The target is a Roadblock/LAMTOR2 domain-containing protein from Nitrososphaerota.

Target sequence: MEKEELCNSIKKLDTMIRFVGLINNKGHLVAGGMNEGKKTLEDTKKDEMLYMELALRVRMRQEFDSELGPVRFAMSYRDKVVVMSFPVDKEILLVSAERDINFSKLAFDALKIIEQYLK

Starting antibody Fv, with its heavy chain (HC) and light chain (LC) each numbered sequentially: VH: QVQLQQSGPRLVRPSQTLSLTCAISGDSVSSSSYFWSWIRQSPSRGLEWLGRTLVGSSRSDDYAVSVKSRITVNPDTSRNQFTLQLNSVTPEDTALYYCARIQIRPFSFGDPFLYWGQGTLVTVSS VL: QSALTQPASVSGSPGQSITISCTGTSSDVRLRNFVSWYQQHPDKAPKVLLYEVNQRPSGVSSRFSGSKSGNTASLTISGLQAEDQADYHCSSRLSGGQYVFGGGTKLTVL

This is the structural model for those sequences.
Amino acid sequence: MEKEELCNSIKKLDTMIRFVGLINNKGHLVAGGMNEGKKTLEDTKKDEMLYMELALRVRMRQEFDSELGPVRFAMSYRDKVVVMSFPVDKEILLVSAERDINFSKLAFDALKIIEQYLK
Amino acid sequence: QVQLQQSGPRLVRPSQTLSLTCAISGDSVSSSSYFWSWIRQSPSRGLEWLGRTLVGSSRSDDYAVSVKSRITVNPDTSRNQFTLQLNSVTPEDTALYYCARIQIRPFSFGDPFLYWGQGTLVTVSS
Amino acid sequence: QSALTQPASVSGSPGQSITISCTGTSSDVRLRNFVSWYQQHPDKAPKVLLYEVNQRPSGVSSRFSGSKSGNTASLTISGLQAEDQADYHCSSRLSGGQYVFGGGTKLTVL
Repeated sequence: MEKEELCNSIKKLDTMIRFVGLINNKGHLVAGGMNEGKKTLEDTKKDEMLYMELALRVRMRQEFDSELGPVRFAMSYRDKVVVMSFPVDKEILLVSAERDINFSKLAFDALKIIEQYLK
Repeated sequence: QVQLQQSGPRLVRPSQTLSLTCAISGDSVSSSSYFWSWIRQSPSRGLEWLGRTLVGSSRSDDYAVSVKSRITVNPDTSRNQFTLQLNSVTPEDTALYYCARIQIRPFSFGDPFLYWGQGTLVTVSS
Repeated sequence: QSALTQPASVSGSPGQSITISCTGTSSDVRLRNFVSWYQQHPDKAPKVLLYEVNQRPSGVSSRFSGSKSGNTASLTISGLQAEDQADYHCSSRLSGGQYVFGGGTKLTVL
């Protein structure tokens, strides 16, 4: 399964999902994301800063892997958005969705797809 | 630079189907970054959102509850346009119709109507 | 009855600040935080001024600002100018991809 195929499979799980992207350890988007578009309402530099911040959070959580086991996913439940991050090898799969989404179903369905990708 | 150019009839008889077209230049109707929407405006009801379509890898359509039984928004990738089809019109459907584009952002769900067509006044009368 | 209520008209003199209110009859303004404001000059399409309550698109003057308190969103125009004379519409994005608009407010610059 290719990296783009992984992102597309996750994106199709629910119509409330808006962004699915694979982020490397430098905070760069390497697969998925949004199509290139025209100038937007928001500053794209702010999006890149958020990618880096989320990647660093996952890396910091890995310091307890020998005691607690590896992190499977992390989630931020915000007033305007749900953001999930899933470690995938040395990269992070980042997902954003509407707040009303069934986030537990999304998380476990995504983990199944990631498990298939890693085989 | 994106432009939305509307076309369609200005007079439609009751019980017929209203069909309007919005031609897109500077963008692709099939882009996964945009919803394509129709909004109308009348003196009695003001602005009223009608529906939107996202083509993407998996099509997603949303329609206003008030017109859901009569409305379809159809993208046409070969002509780079999208249409409004509103069936069984009555004089209450007389309005100024706009097409509009919504920019999809990864972490923002406000989804405002950023670019608008010029508007098409449609009168429904016998 | 509209889910969003605006005053029919407001007026102000050049240089003043004015505020236009948009009140929800349900939780849709507060719960969603997705209130937008549009300016519409005669015979023109609406133009977005603010989205998500207080976010200003590139190219929109900082004289336009937004806030929300309780079930009421507000558009404030500071340093009122003649070209601000227009209709102003609030909207809220709701769950299921739905939108609702207020009835509109006519601003007269005296």

All structures and binding effects described here are predicted by computation, not measured.

## Round 1: HC Phe109

With arginine in place of HC Phe109, predicted affinity slips. The phenylalanine, in CDR-H3, lies against target Arg18, Val81, Ala97 and Glu98, while the variant has no reliable bound structure. Arginine might seem a good partner for Glu98, but it probably sacrifices the ring's fit and brings positive charge close to Arg18. The starting design remains the baseline.

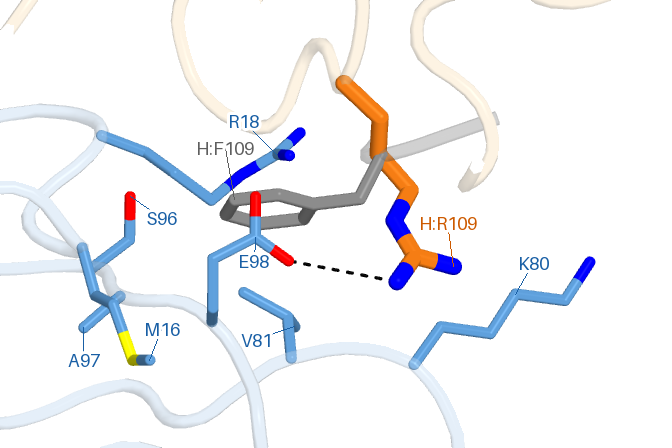
Arginine (orange) in place of HC Phe109 (gray), with target residues including Arg18, Val81 and Glu98 in blue. Each close-up shows one of several predicted models, with close polar atoms joined by dashes; the discussion ignores those that don't recur across predictions.

## Round 2: LC Pro57

The predicted binding verdict on tryptophan in place of LC Pro57: worsened. This CDR-L2 proline has no consistent contact with the target, and the variant cannot be placed with confidence, so contacts do not explain the loss. Proline's restricted backbone may help shape the loop, and it stays.

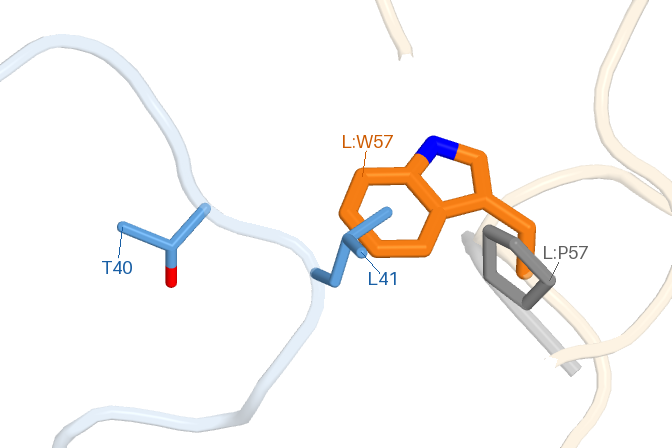
Tryptophan in place of LC Pro57, overlaid on the baseline pose, with target Thr40 and Leu41.

## Round 3: HC Arg105

The mutant with glutamine in place of HC Arg105 shows enhanced binding in the prediction. The CDR-H3 arginine only grazes target Arg18 and Asp43. Glutamine instead rests against target Leu41, and HC Gln103 gains contact with the same leucine. A shorter, neutral side chain plausibly lets the loop settle while removing repulsion from Arg18. This variant becomes the baseline.

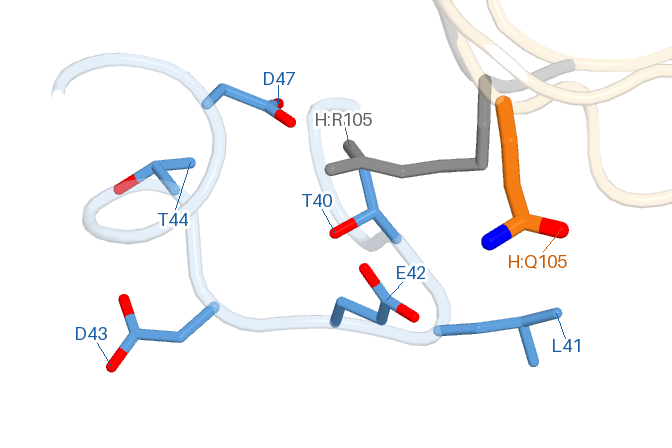
Glutamine in place of HC Arg105, with target Thr40, Leu41, Glu42 and Asp43.

## Round 4: HC Tyr34 and Pro106

Putting threonine in place of HC Tyr34 and tyrosine in place of HC Pro106 greatly loosens the baseline's predicted grip. Tyr34, in CDR-H1, only brushes target Lys39. Pro106, in CDR-H3, nestles against target Phe19 and Met34 and hydrogen-bonds through its backbone to target Ser96. The proline seems to have more to lose, but the variant yields no dependable pose, and this round cannot separate the substitutions. Neither is kept.

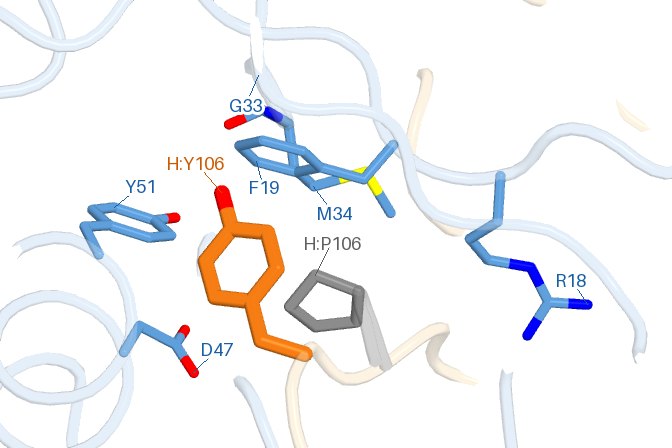
Tyrosine in place of HC Pro106, overlaid on the baseline pose, with target Phe19, Met34 and Tyr51.

## Round 5: LC Arg93

The variant with isoleucine in place of LC Arg93 is expected to bind far less tightly than the baseline. This CDR-L3 arginine forms a salt bridge with target Glu98, despite sitting near the positive target Arg18. Isoleucine can make no such bridge, and how the variant would sit is uncertain. The arginine's contribution apparently outweighs any repulsion, and it is retained.

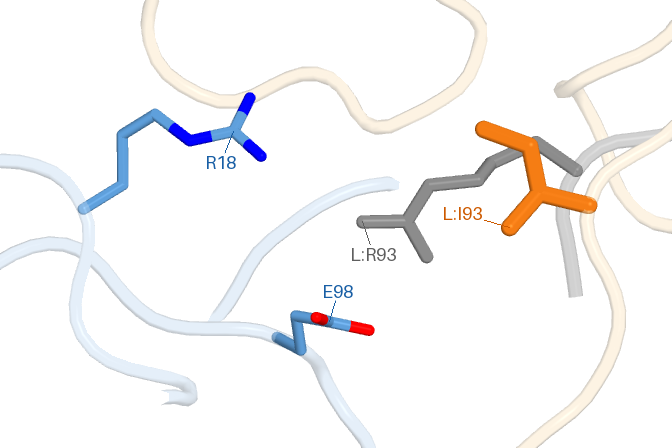
Isoleucine in place of LC Arg93, overlaid on the baseline pose, with target Arg18 and Glu98.

## Round 6: HC Pro106

Where tyrosine in place of HC Pro106 is the only substitution, predicted affinity falls steeply. Again no trustworthy complex emerges. The bulky ring probably cannot fit where proline meets target Phe19 and Met34, and a freer backbone may disturb the hydrogen bond to target Ser96. This substitution suffices for a loss like that of round 4, though the effect of threonine at HC 34 remains unknown. The baseline stands.

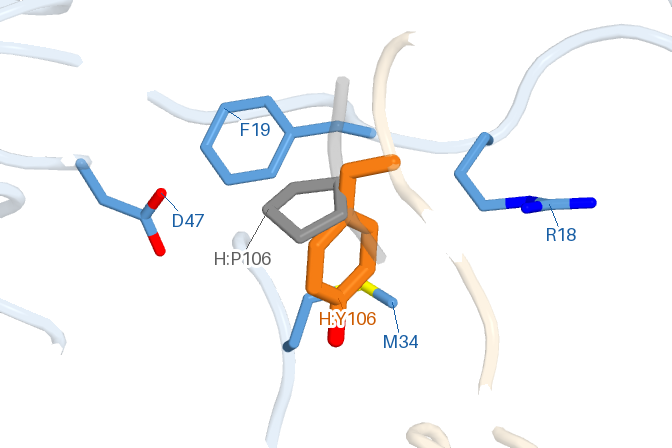
Tyrosine in place of HC Pro106, overlaid on the baseline pose, with target Arg18, Phe19 and Met34.

## Round 7: LC Tyr51

For leucine in place of LC Tyr51, the computed verdict is much weaker binding. Although a framework residue, this tyrosine leans on target Leu41 in the baseline. The variant's placement is unresolved, but leucine may lack the reach and broad face needed to preserve that contact. Hydrophobic character alone seems insufficient, and tyrosine stays.

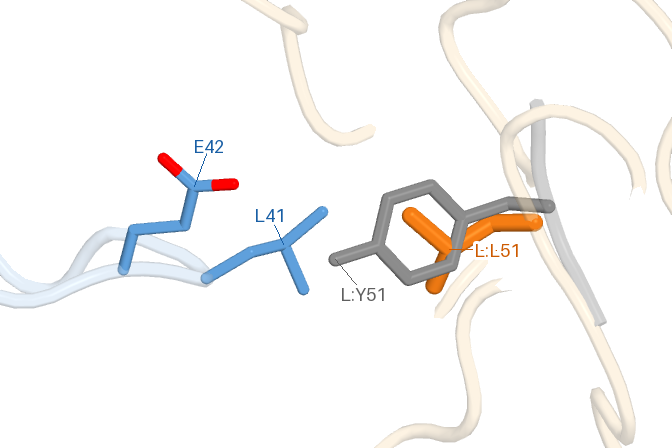
Leucine in place of LC Tyr51, overlaid on the baseline pose, with target Leu41 and Glu42.

## Round 8: HC Phe35

In the mutant carrying tyrosine in place of HC Phe35, predicted binding is enhanced. Neither residue at this CDR-H1 position keeps in contact with the target, so the gain has no direct explanation. Tyrosine preserves the ring and adds a hydroxyl, which might help support the neighbouring loops. The substitution joins the baseline.

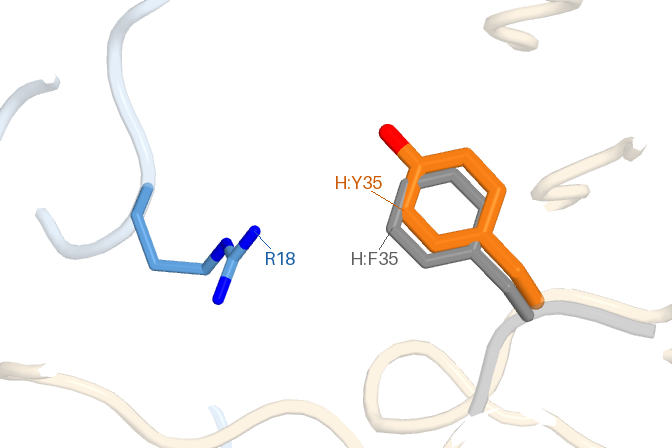
Tyrosine in place of HC Phe35, with target Arg18.

## Round 9: LC Asn33

Grafting aspartate in place of LC Asn33 loosens the baseline's modelled hold on the target. The CDR-L1 asparagine lies against target Lys80, whereas aspartate forms a salt bridge with target Arg99. Elsewhere, HC Gln105 gains contact with target Thr40, and LC Glu52 adds packing against Lys80.

These gains do not account for a loss. One possibility is that stripping water from the new charge costs more than the salt bridge repays. Asparagine is kept.

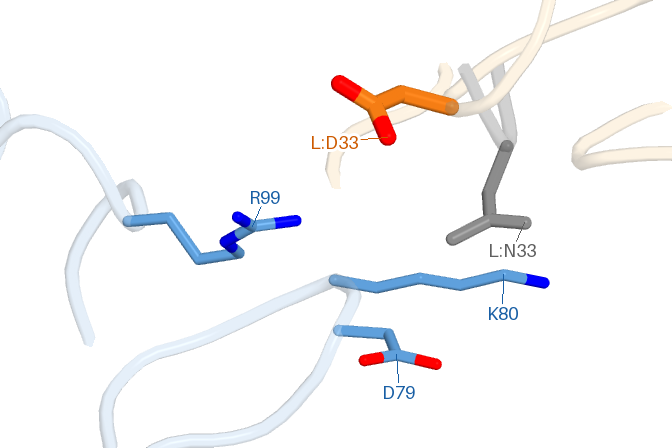
Aspartate in place of LC Asn33, with target Asp79, Lys80 and Arg99.

## Round 10: HC Ile104 and Leu114

The variant with glutamate in place of HC Ile104 and aspartate in place of HC Leu114 is predicted to bind far less tightly. In the baseline's CDR-H3, Ile104 touches target Arg18 and Met34, while Leu114 has no persistent target contact. No convincing pose is found for the variant. Exchanging two hydrophobic side chains for acids may disrupt packing at the interface or within the antibody, but neither can be singled out. Both are dropped.

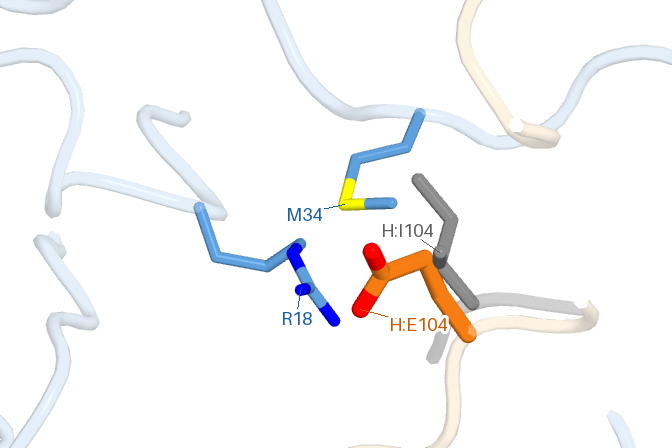
Glutamate in place of HC Ile104, overlaid on the baseline pose, with target Arg18 and Met34.

## Round 11: HC Ser31 and Ile104

With threonine in place of HC Ser31 and arginine in place of HC Ile104, predicted affinity climbs. In CDR-H1, serine skims target Glu36, and threonine skims both Glu36 and Lys38. Arginine keeps isoleucine's contacts with target Arg18 and Met34, although it brings like charges together.

Its long hydrocarbon stem may stand in for isoleucine while its charged tip stays hydrated. Still, the contacts do not clearly explain the gain, and the credit belongs to the pair. Both enter the baseline.

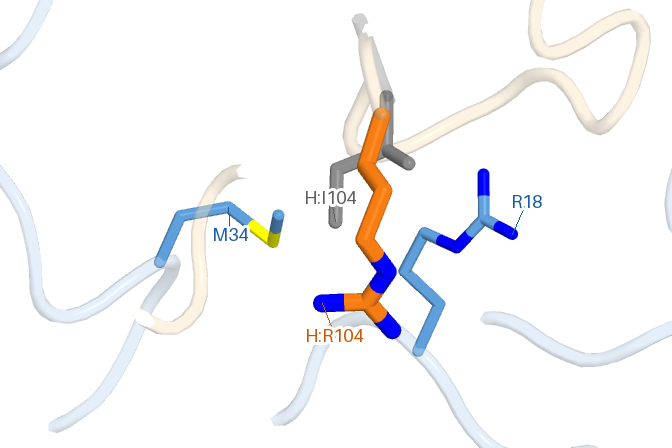
Arginine in place of HC Ile104, with target Arg18 and Met34.

## Round 12: HC Gln105

The predicted binding verdict on glutamate in place of HC Gln105: about steady. Glutamine now contacts target Leu41 and Glu42, hydrogen-bonds to Glu42, and makes a backbone hydrogen bond to target Arg18. Glutamate preserves the packing and the backbone bond, adding contact with target Thr40 and a hydrogen bond to the Leu41 backbone.

However, the bond to Glu42 gives way to neighbouring negative charges, and LC Arg30 loses its salt bridge with target Asp100. Gains and losses appear to cancel, and the baseline keeps glutamine.

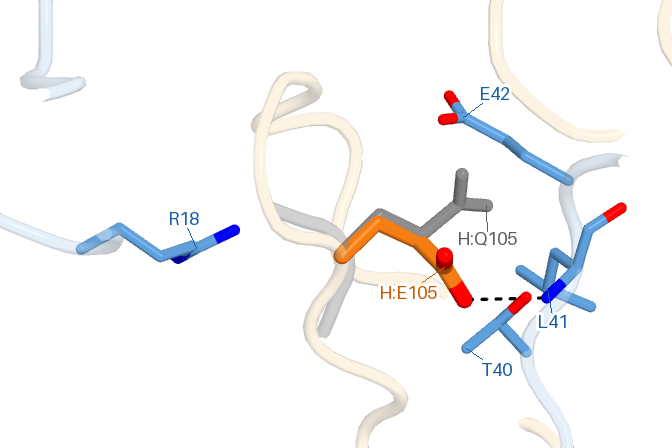
Glutamate in place of HC Gln105, with target Arg18, Thr40, Leu41 and Glu42.

## Round 13: LC Arg30 and Tyr51

The mutant with leucine in place of LC Arg30 and aspartate in place of LC Tyr51 has diminished predicted binding. Neither new residue engages the target consistently, so the CDR-L1 salt bridge to target Asp100 and the framework contact with target Leu41 disappear. HC Gln103 and Leu114 also let go of Leu41, and HC Asp111 approaches the like-charged target Glu98.

LC Asn33 leaves target Lys80 to hydrogen-bond with target Arg99, which also bonds to the backbone of LC Arg32, apparently without making up the difference. The result agrees with round 7 on the value of tyrosine, though either substitution could contribute. Neither is carried forward.

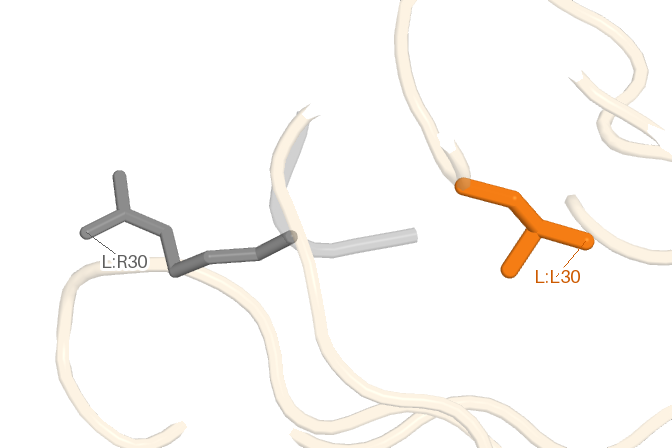
Leucine in place of LC Arg30, with the baseline overlaid on the new pose and no target residue near enough to draw.

## Round 14: HC Gln103 and LC Arg93

Introducing tyrosine in place of HC Gln103 and histidine in place of LC Arg93 sharply weakens the baseline's predicted grip. The CDR-H3 glutamine adjoins target Leu41, and the arginine pairs with target Glu98; the variant's own contacts cannot be assigned reliably. Tyrosine may crowd Leu41, while the shorter, mostly neutral histidine probably forfeits the salt bridge, echoing round 5. Their separate effects are unknown, and both are set aside.

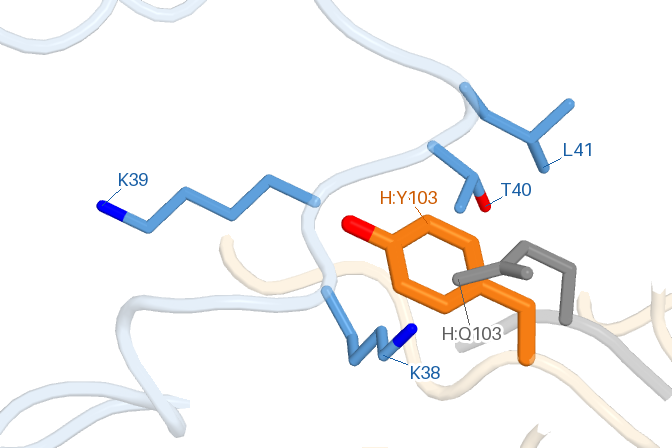
Tyrosine in place of HC Gln103, with target Lys38, Lys39, Thr40 and Leu41.

## The final design and what the predictions favor

The best design is the baseline from round 11, carrying HC Thr31, Tyr35, Arg104 and Gln105. It is predicted to bind far better than the start, with moderate confidence in its modelled interface.

Final sequence: VH: QVQLQQSGPRLVRPSQTLSLTCAISGDSVSTSSYYWSWIRQSPSRGLEWLGRTLVGSSRSDDYAVSVKSRITVNPDTSRNQFTLQLNSVTPEDTALYYCARIQRQPFSFGDPFLYWGQGTLVTVSS VL: QSALTQPASVSGSPGQSITISCTGTSSDVRLRNFVSWYQQHPDKAPKVLLYEVNQRPSGVSSRFSGSKSGNTASLTISGLQAEDQADYHCSSRLSGGQYVFGGGTKLTVL

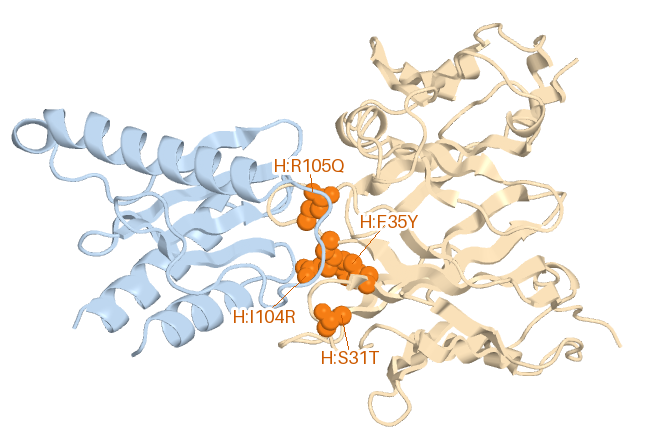
The final complex, with the target pale blue, the binder pale orange and side chains that differ from the start as orange spheres.

The predictions favor an interface built around CDR-H3. Compact HC Pro106 fits against target Phe19 and Met34, and aromatic HC Phe109 covers target Arg18, Val81, Ala97 and Glu98. HC Phe107, never varied here, meets a largely hydrophobic patch including target Leu50, Tyr51 and Leu94. Target Leu41 is surrounded by HC Gln103, Gln105, Pro112 and Leu114, together with the ring of LC Tyr51. At HC 105, glutamine is preferred to arginine, and glutamate does about as well as glutamine. Tyrosine is favored at HC 35, as is HC Arg104 when paired with Thr31.

Around this core, the models favor complementary charges: LC Arg93 and Arg30 face target Glu98 and Asp100, while HC Asp111, HC Asp27 and LC Glu52 face target Arg18, Lys38 and Lys80, respectively.

The predictions argue against bulk at HC 106, arginine at HC 109, acids at HC 104 and 114 together, tryptophan at LC 57, and giving up LC Tyr51 or Arg93. They also disfavor aspartate at LC 33, where a new salt bridge comes with weaker predicted binding.